# Side-chain swaps in a nanobody against a Simkania cupin

A glutamate on a β-strand, followed by a proline and an isoleucine, marked the site studied here. The target was a cupin type-2 domain-containing protein from Simkania, possibly a single domain of it, and the binder was a nanobody.

Target sequence: MEKRFHFQAMEWEPIKNKLSIRQVDGKNITILNAQFEKGCLVERHQHANEQVSYVLKGCLKGTVGENEYLLKEGDAILIPPNIPHDWKALEDTITLEVFSPTREKPQFND

Starting nanobody: QVQLVESGGGLVQAGGSLRLSCAASGSDFNFSAMGWYRQAPGKQREVVATSFDDGNTKYADSVKGRFTISRDNDKNTVDLQMNNLKPEDTADYYCRAYLLGPGFLPYVYWGQGTQVTVSS

Computed backbone of the complex, before any changes:
Amino acid sequence: MEKRFHFQAMEWEPIKNKLSIRQVDGKNITILNAQFEKGCLVERHQHANEQVSYVLKGCLKGTVGENEYLLKEGDAILIPPNIPHDWKALEDTITLEVFSPTREKPQFND
Amino acid sequence: QVQLVESGGGLVQAGGSLRLSCAASGSDFNFSAMGWYRQAPGKQREVVATSFDDGNTKYADSVKGRFTISRDNDKNTVDLQMNNLKPEDTADYYCRAYLLGPGFLPYVYWGQGTQVTVSS
């Protein structure tokens, strides 16, 4: 069944200092907004999901594999599976993040 | 299994104080964030205060200067000291914790809540 949602009505989840998200999980895709305060660091990490990061507002600097990138409003980058990457927000930044397959769902108390 | 248990809610007169406590049980975890949310009848849920693992804190504008969040990593607890309480602070208060797993994957845990009522 199709679902309509409105990201701007969704609460931000403050998962780390200077970083909040609001996320929707489909069967095969995760889509989320990420909100970075200026100076936010996302330490180098990797995952099996293929990822697209699209800068809606602001500016990110970082590394994907061995290459450095500066992403401004309107820029997007496709990150292949298992490629290490990191980011630094050079200003307050909002992105659209897409993952395939769907990210592992959060575990609640069993 | 991670479980969050809130305590300290109750009835208090306006201008009074109350201290909420949230204890995480299970194995030792290094939560990236622990905090408090509240929801009053007929209103949207809001983030009240968040304590991050780097020692930083954030507060909703409506509680700044009145509420203080504190975290004890040895006891794996997060407390909310609520001073100068107002009837508008009446709500169910929920503890929430975030754990960042491999690949920057967030896991979210919730308590069952504790009721705070502030009378005039």

Nothing was measured: all structures and outcomes came from computer prediction. Numbering runs sequentially along each chain, without an antibody scheme. Every swap was made in the binder, and each variant was compared with the template, the best design up to that point.

## Y98F/P106I

In CDR3, Y98 hydrogen-bonded to target E13 and lay against target E13, P14 and I15, while binder P106 touched target I15 and I21. The predicted effect was a large impairment. No reliable complex emerged, so neither swap could be singled out.

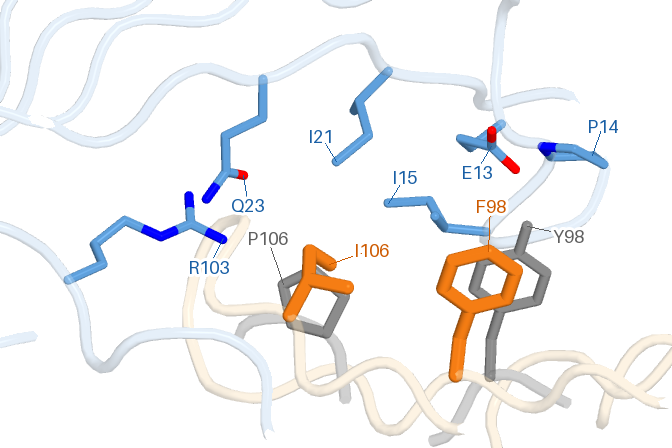
P106I and Y98F near target E13, P14, I15 and I21, with old side chains gray, new ones orange and target residues blue. These views use one predicted model apiece and draw its polar contacts as dashes; the text counts only contacts that most of the models share.

## N56A/Y98F

N56 in CDR2 rested on target N17, and Y98 offered its hydroxyl to target E13. Predicted binding went down. A56 still reached N17, but F98 lost the hydrogen bond and its contact with target P14. Those losses may have mattered, though the swaps were not separated.

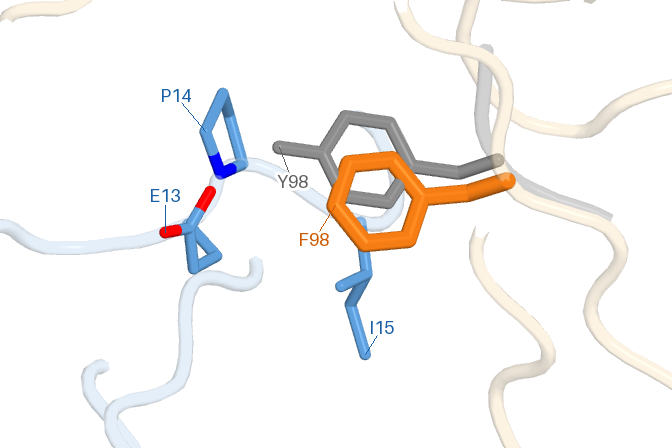
Y98F beside target E13, P14 and I15.

## R96H/P106E

R96 in CDR3 formed a salt bridge with target E13, and binder P106 sat against target I15 and I21. Applied to the template, the pair strongly disfavored binding in the prediction, leaving no dependable pose. Histidine is short and mostly uncharged, and glutamate suits two isoleucines poorly, so either could have been responsible.

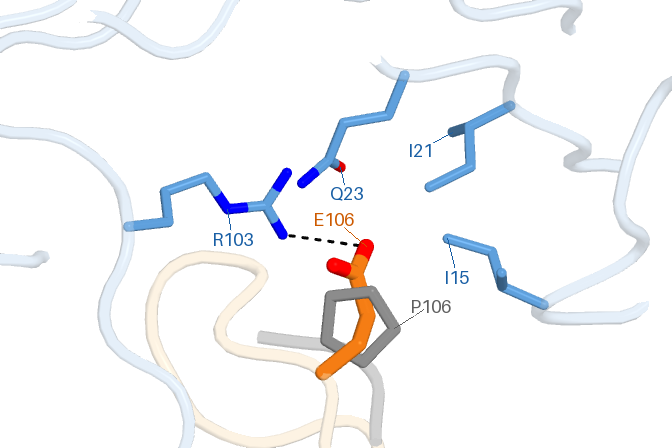
P106E near target I15, I21, Q23 and R103.

## S32E/R96K

S32 in CDR1 hydrogen-bonded to the backbone of target I15, and R96 paired with target E13. So edited, the binder was expected to bind far less strongly. Its placement was uncertain. Lysine kept the charge without arginine's forked tip, while glutamate may have been too large for serine's place.

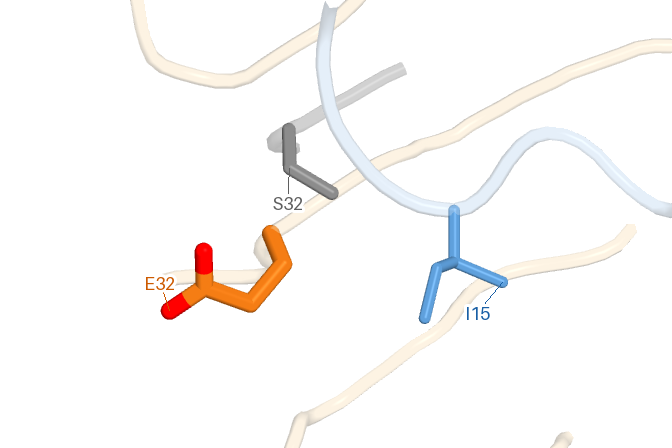
S32E beside target I15.

## P106I

Binder P106 lay against target I15 and I21. This variant was predicted to bind much more weakly than the template. I106 kept both partners and added target P106, and V108 reached target F108. However, T50, F104 and L105 lost contact with target P14, K16 and R103, respectively. Removing proline's constraint may have unsettled this version of the loop.

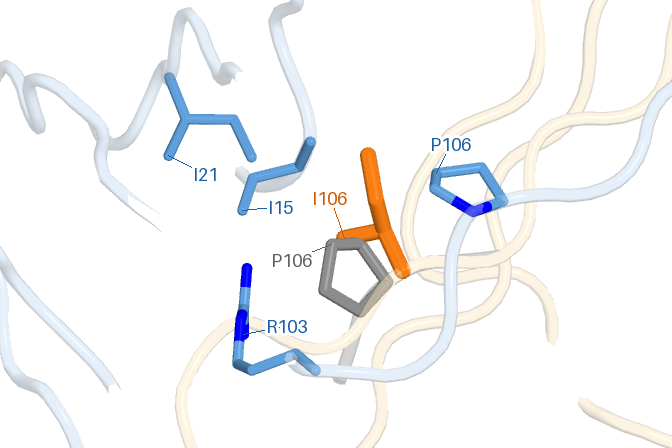
P106I among target I15, I21, R103 and P106.

## N56R/L100R/F104V

N56 touched target N17, and L100 touched target I15 and K16. F104 lay against target K16, L19, V42 and H45, its backbone bonded to target R103. A large impairment was the computed result. With no trustworthy pose, added positive charge near K16 and loss of the aromatic ring both remained possible causes.

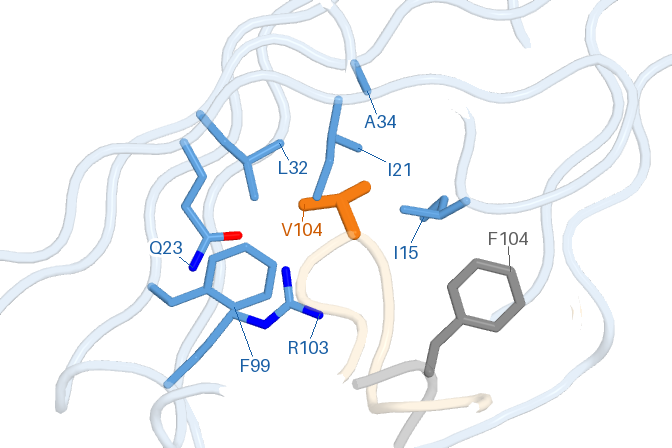
F104V laid onto the template's pose, near target I15, I21, L32 and R103.

## R96Q/Y109F

R96 bridged to target E13, whereas Y109 only grazed target Q107 and N109. Modelled binding fell. Q96 found no stable partner and F109 stayed peripheral. D53 gained a salt bridge with target K16 and Y107 reached target F108, but these apparently did not make up for the missing charge pair at E13.

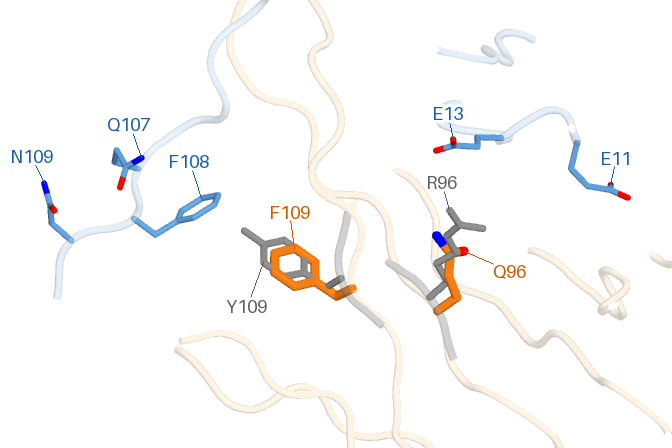
Y109F and R96Q near target E11, E13, Q107, F108 and N109.

## N56A/L100I/L105E

N56 rested on target N17, L100 on target I15 and K16, and L105 on target R103 and E104. Together the swaps favored binding in the prediction, and the variant became the template.

A56 only brushed N17, I100 kept leucine's partners, and E105 lay against R103, without a salt bridge. The backbone of G103 gained a hydrogen bond to target R103, while T50 left target P14. The new bond may have steadied CDR3, but no single swap could be credited.

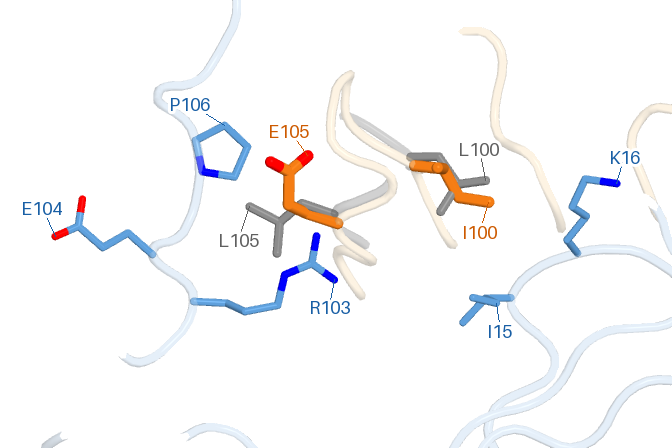
L100I and L105E near target I15, K16, R103, E104 and P106.

## R96Y/I100S

R96 paired with target E13, and I100 covered target I15 and K16. The edited binder was expected to bind much less strongly. Y96 barely reached target P14, S100 made no lasting contact, and the pose shifted, breaking the G103 backbone bond. Losing a charge pair and a hydrophobic contact together probably loosened the grip on this strand.

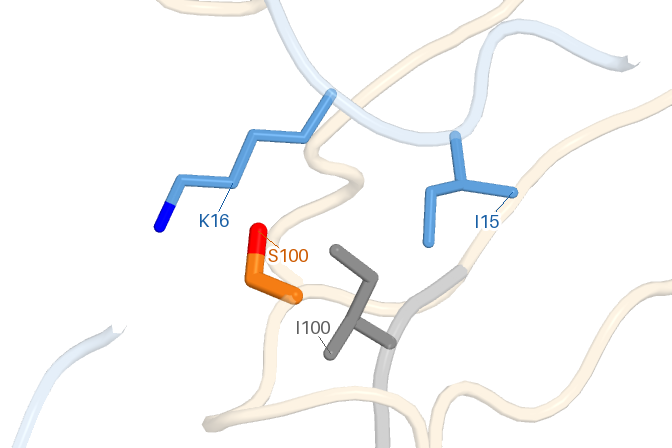
I100S beside target I15 and K16.

## P106I/V108G

Binder P106 touched target I15 and I21, while V108 had no consistent partner. This variant was predicted to bind more strongly than the template and replaced it.

I106 kept both isoleucine contacts, and G108 did not engage the target. T50 regained target P14, while F104 lost target K16. Since P106I alone had fared badly, glycine may have given the loop freedom to accommodate it, although the three swaps inherited meanwhile could also have contributed.

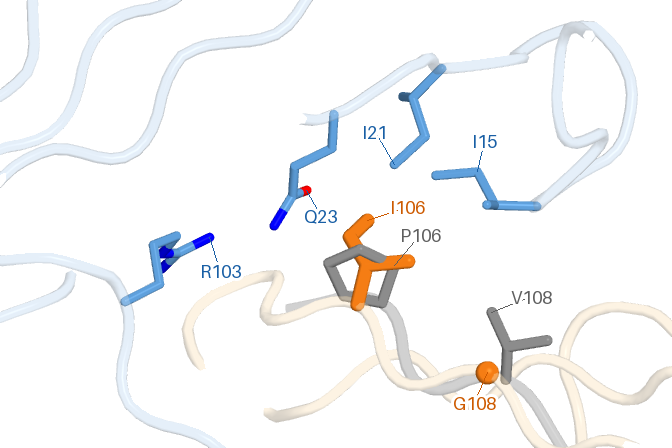
P106I and V108G near target I15, I21, Q23 and R103.

## F52M/Y109E

F52 in CDR2 spanned target P14, K16 and N17, and Y109 skimmed target F108 and N109. The prediction was a severe impairment. M52 kept the same partners, E109 had none, and Y98 lost target P14, though A33 and Y37 gained contacts. A rigid ring may have suited position 52 better, but the contacts did not explain so large a drop.

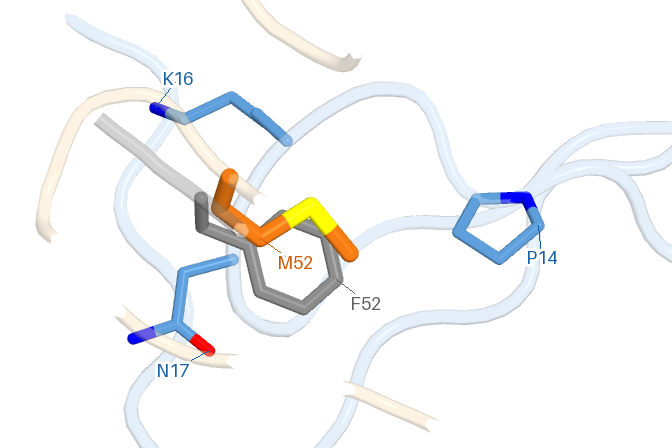
F52M against target P14, K16 and N17.

## A33D/A56W/Y109F

A33 in CDR1 lightly touched target P14 and I15, A56 rested on target N17, and Y109 remained at the rim. Computed binding dropped steeply, and no credible pose was found. Charge beside a nonpolar patch, or bulk beside N17, could have interfered.

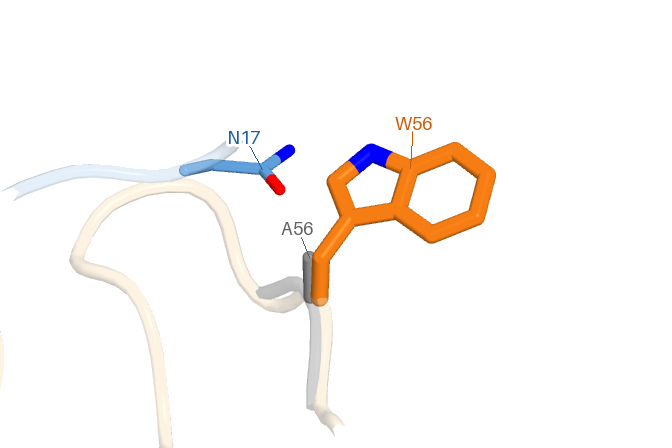
A56W laid onto the template's pose, beside target N17.

## F29G/Y98F/F104G

F29 in CDR1 had no regular partner, Y98 bonded to target E13, and F104 covered target L19, V42 and H45. The combination was roughly binding-neutral in the prediction and was not kept. G104 retained only its backbone bond to target R103. F98 lay against target E13 and I15, framework Y37 bonded to E13, and A33 reached I15. Gains and losses may have cancelled.

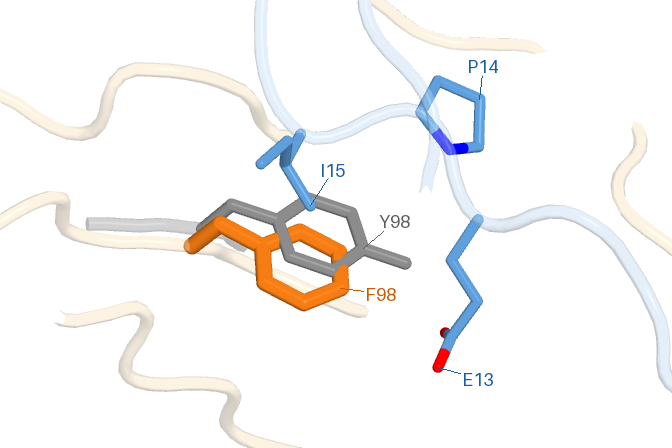
Y98F near target E13, P14 and I15.

## Y98F

Y98 hydrogen-bonded to target E13 and lay along target E13, P14 and I15. With only its hydroxyl removed, the binder was expected to bind more strongly, and it became the template.

F98 kept all its packing partners. Y37 gained a hydrogen bond and close contact with E13, and A33 settled against I15. The ring apparently mattered more than the hydroxyl, whose role Y37 could fill. The earlier losses involving Y98F suggested that this benefit depended on the surrounding residues.

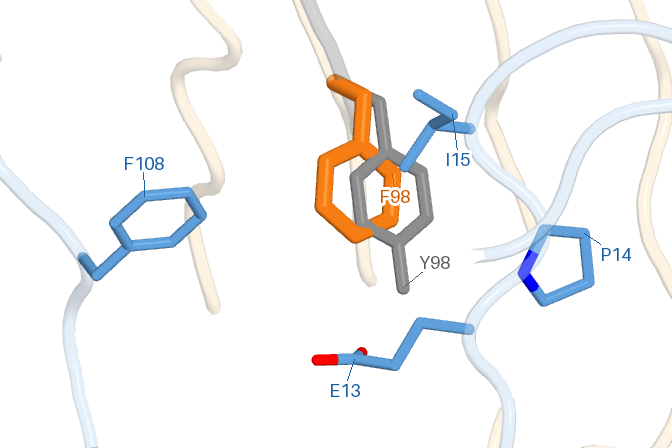
Y98F with target E13, P14, I15 and F108.

## I100W/Y107N/G108Y

I100 touched target K16, Y107 lay on target K105 and P106, and G108 had no partner. This variant was predicted to bind more weakly than the template. W100 spread across target I15, K16, L19 and V42, and Y108 bonded to target Q23. However, N107 scarcely reached K105, and F104 lost target V42 and H45. Tryptophan may have displaced F104, one of several possible costs.

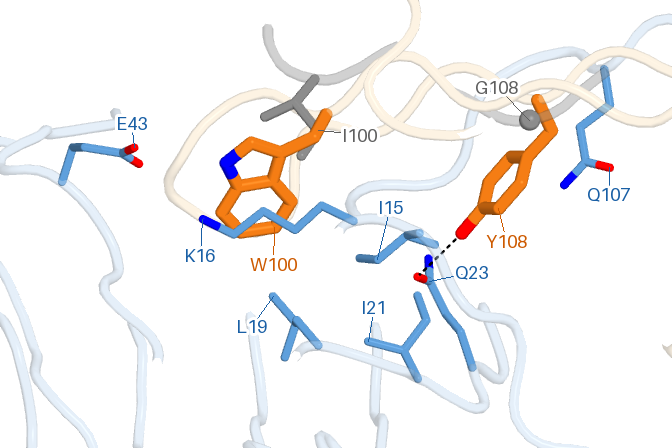
I100W and G108Y near target I15, K16, L19, I21 and Q23.

## E105L

E105 only grazed target R103 and E104. Restoring leucine was probably a wash for predicted binding, and E105 stayed. L105 fitted more closely against both residues, but F104 lost its backbone bond to R103. The glutamate's charge therefore seemed dispensable in this template.

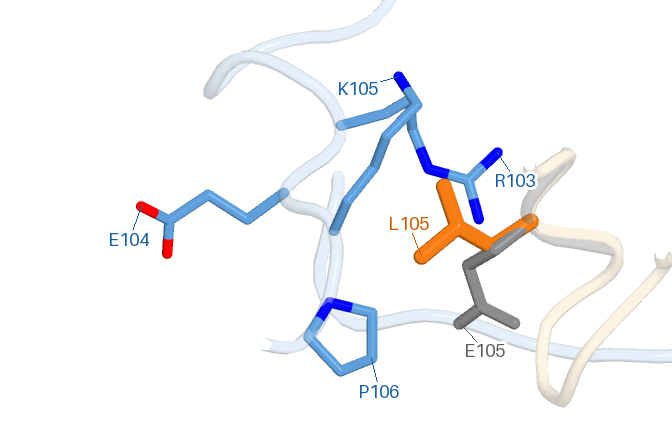
E105L near target R103, E104, K105 and P106.

## F104G

F104 lay against target K16, L19, V42 and H45, with a backbone bond to target R103. Predicted binding declined. G104 preserved the bond but none of the packing, and a new bond from framework Q44 to the backbone of target A9 did not compensate. The ring evidently contributed, and its loss had probably masked the benefit of Y98F in F29G/Y98F/F104G.

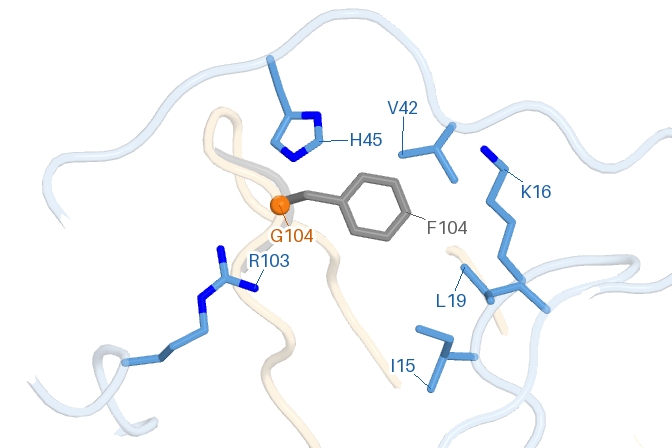
F104G near target K16, L19, V42, H45 and R103.

## F52V/R96V/P102L

F52 covered target P14, K16 and N17, R96 paired with target E13, and P102 brushed target H45. Applied to the template, these swaps heavily disfavored modelled binding. The pose was unresolved, and the lost ring, charge and loop proline were all plausible causes.

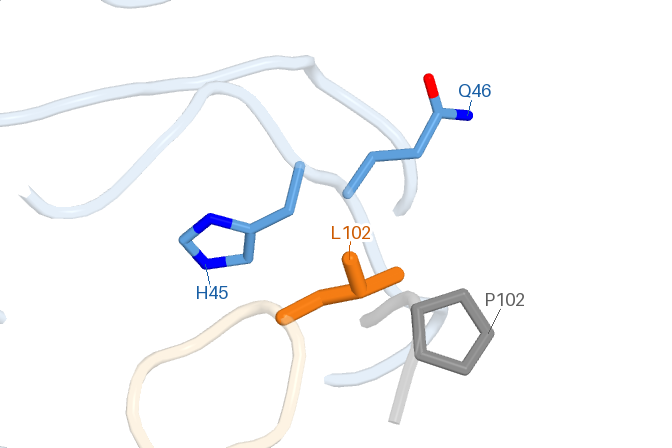
P102L laid onto the template's pose, near target H45 and Q46.

## G108L

G108 made no persistent contact with the target. With leucine there, the binder was expected to bind far less strongly. L108 touched target P106 and formed a backbone hydrogen bond with target Q107, while Y37 lost its packing against target E13. Glycine probably allowed a loop shape that bulkier residues hindered, a benefit that new contacts did not replace.

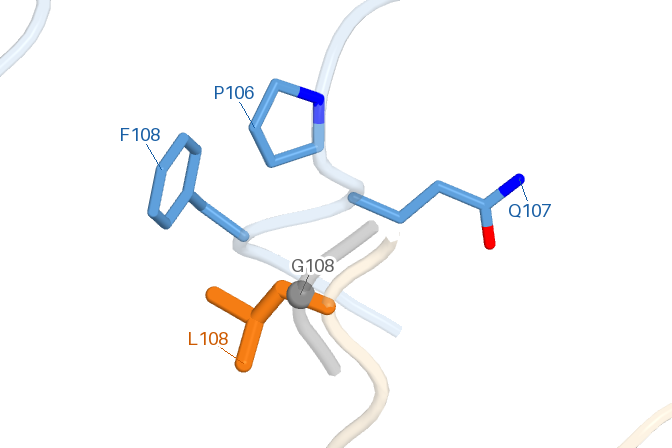
G108L near target P106, Q107 and F108.

## N56A/Y98F/L100I/L105E/P106I/V108G

The best design carried these six swaps. It was predicted to bind far better than the starting nanobody, with a confidently modelled interface.

Final nanobody: QVQLVESGGGLVQAGGSLRLSCAASGSDFNFSAMGWYRQAPGKQREVVATSFDDGATKYADSVKGRFTISRDNDKNTVDLQMNNLKPEDTADYYCRAFLIGPGFEIYGYWGQGTQVTVSS

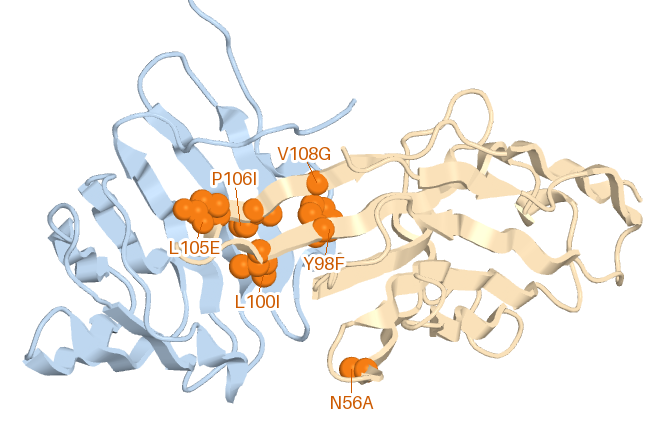
The final complex, with the target pale blue, the binder pale orange and side chains that differ from the start as orange spheres.

## What the predictions favor

The predictions favored a binder built around target E13, P14 and I15. E13 was best served by a salt bridge from R96 and a hydrogen bond from Y37. Every variant replacing R96 lost ground, although none changed it alone. Phenylalanine suited position 98 in the later template, and F52 covered the stretch from target P14 to N17. Small S32 and A33 fitted beside target I15, while D54 and K58 supplied polar partners for target N17 and E37.

In CDR3, the favored features were an aromatic ring at 104 against target L19, V42 and H45, backbone bonds to target R103, and a medium hydrophobic residue at 100. Isoleucine at 106, against target I15 and I21, succeeded only in designs with glycine at 108. Position 105 accepted either leucine or glutamate.

The predictions argued against bulk at 108, loss of the ring at 104 and, less directly, charge against the target's nonpolar patches or removal of R96. Extra contacts were a poor guide when they came at the expense of those already in place.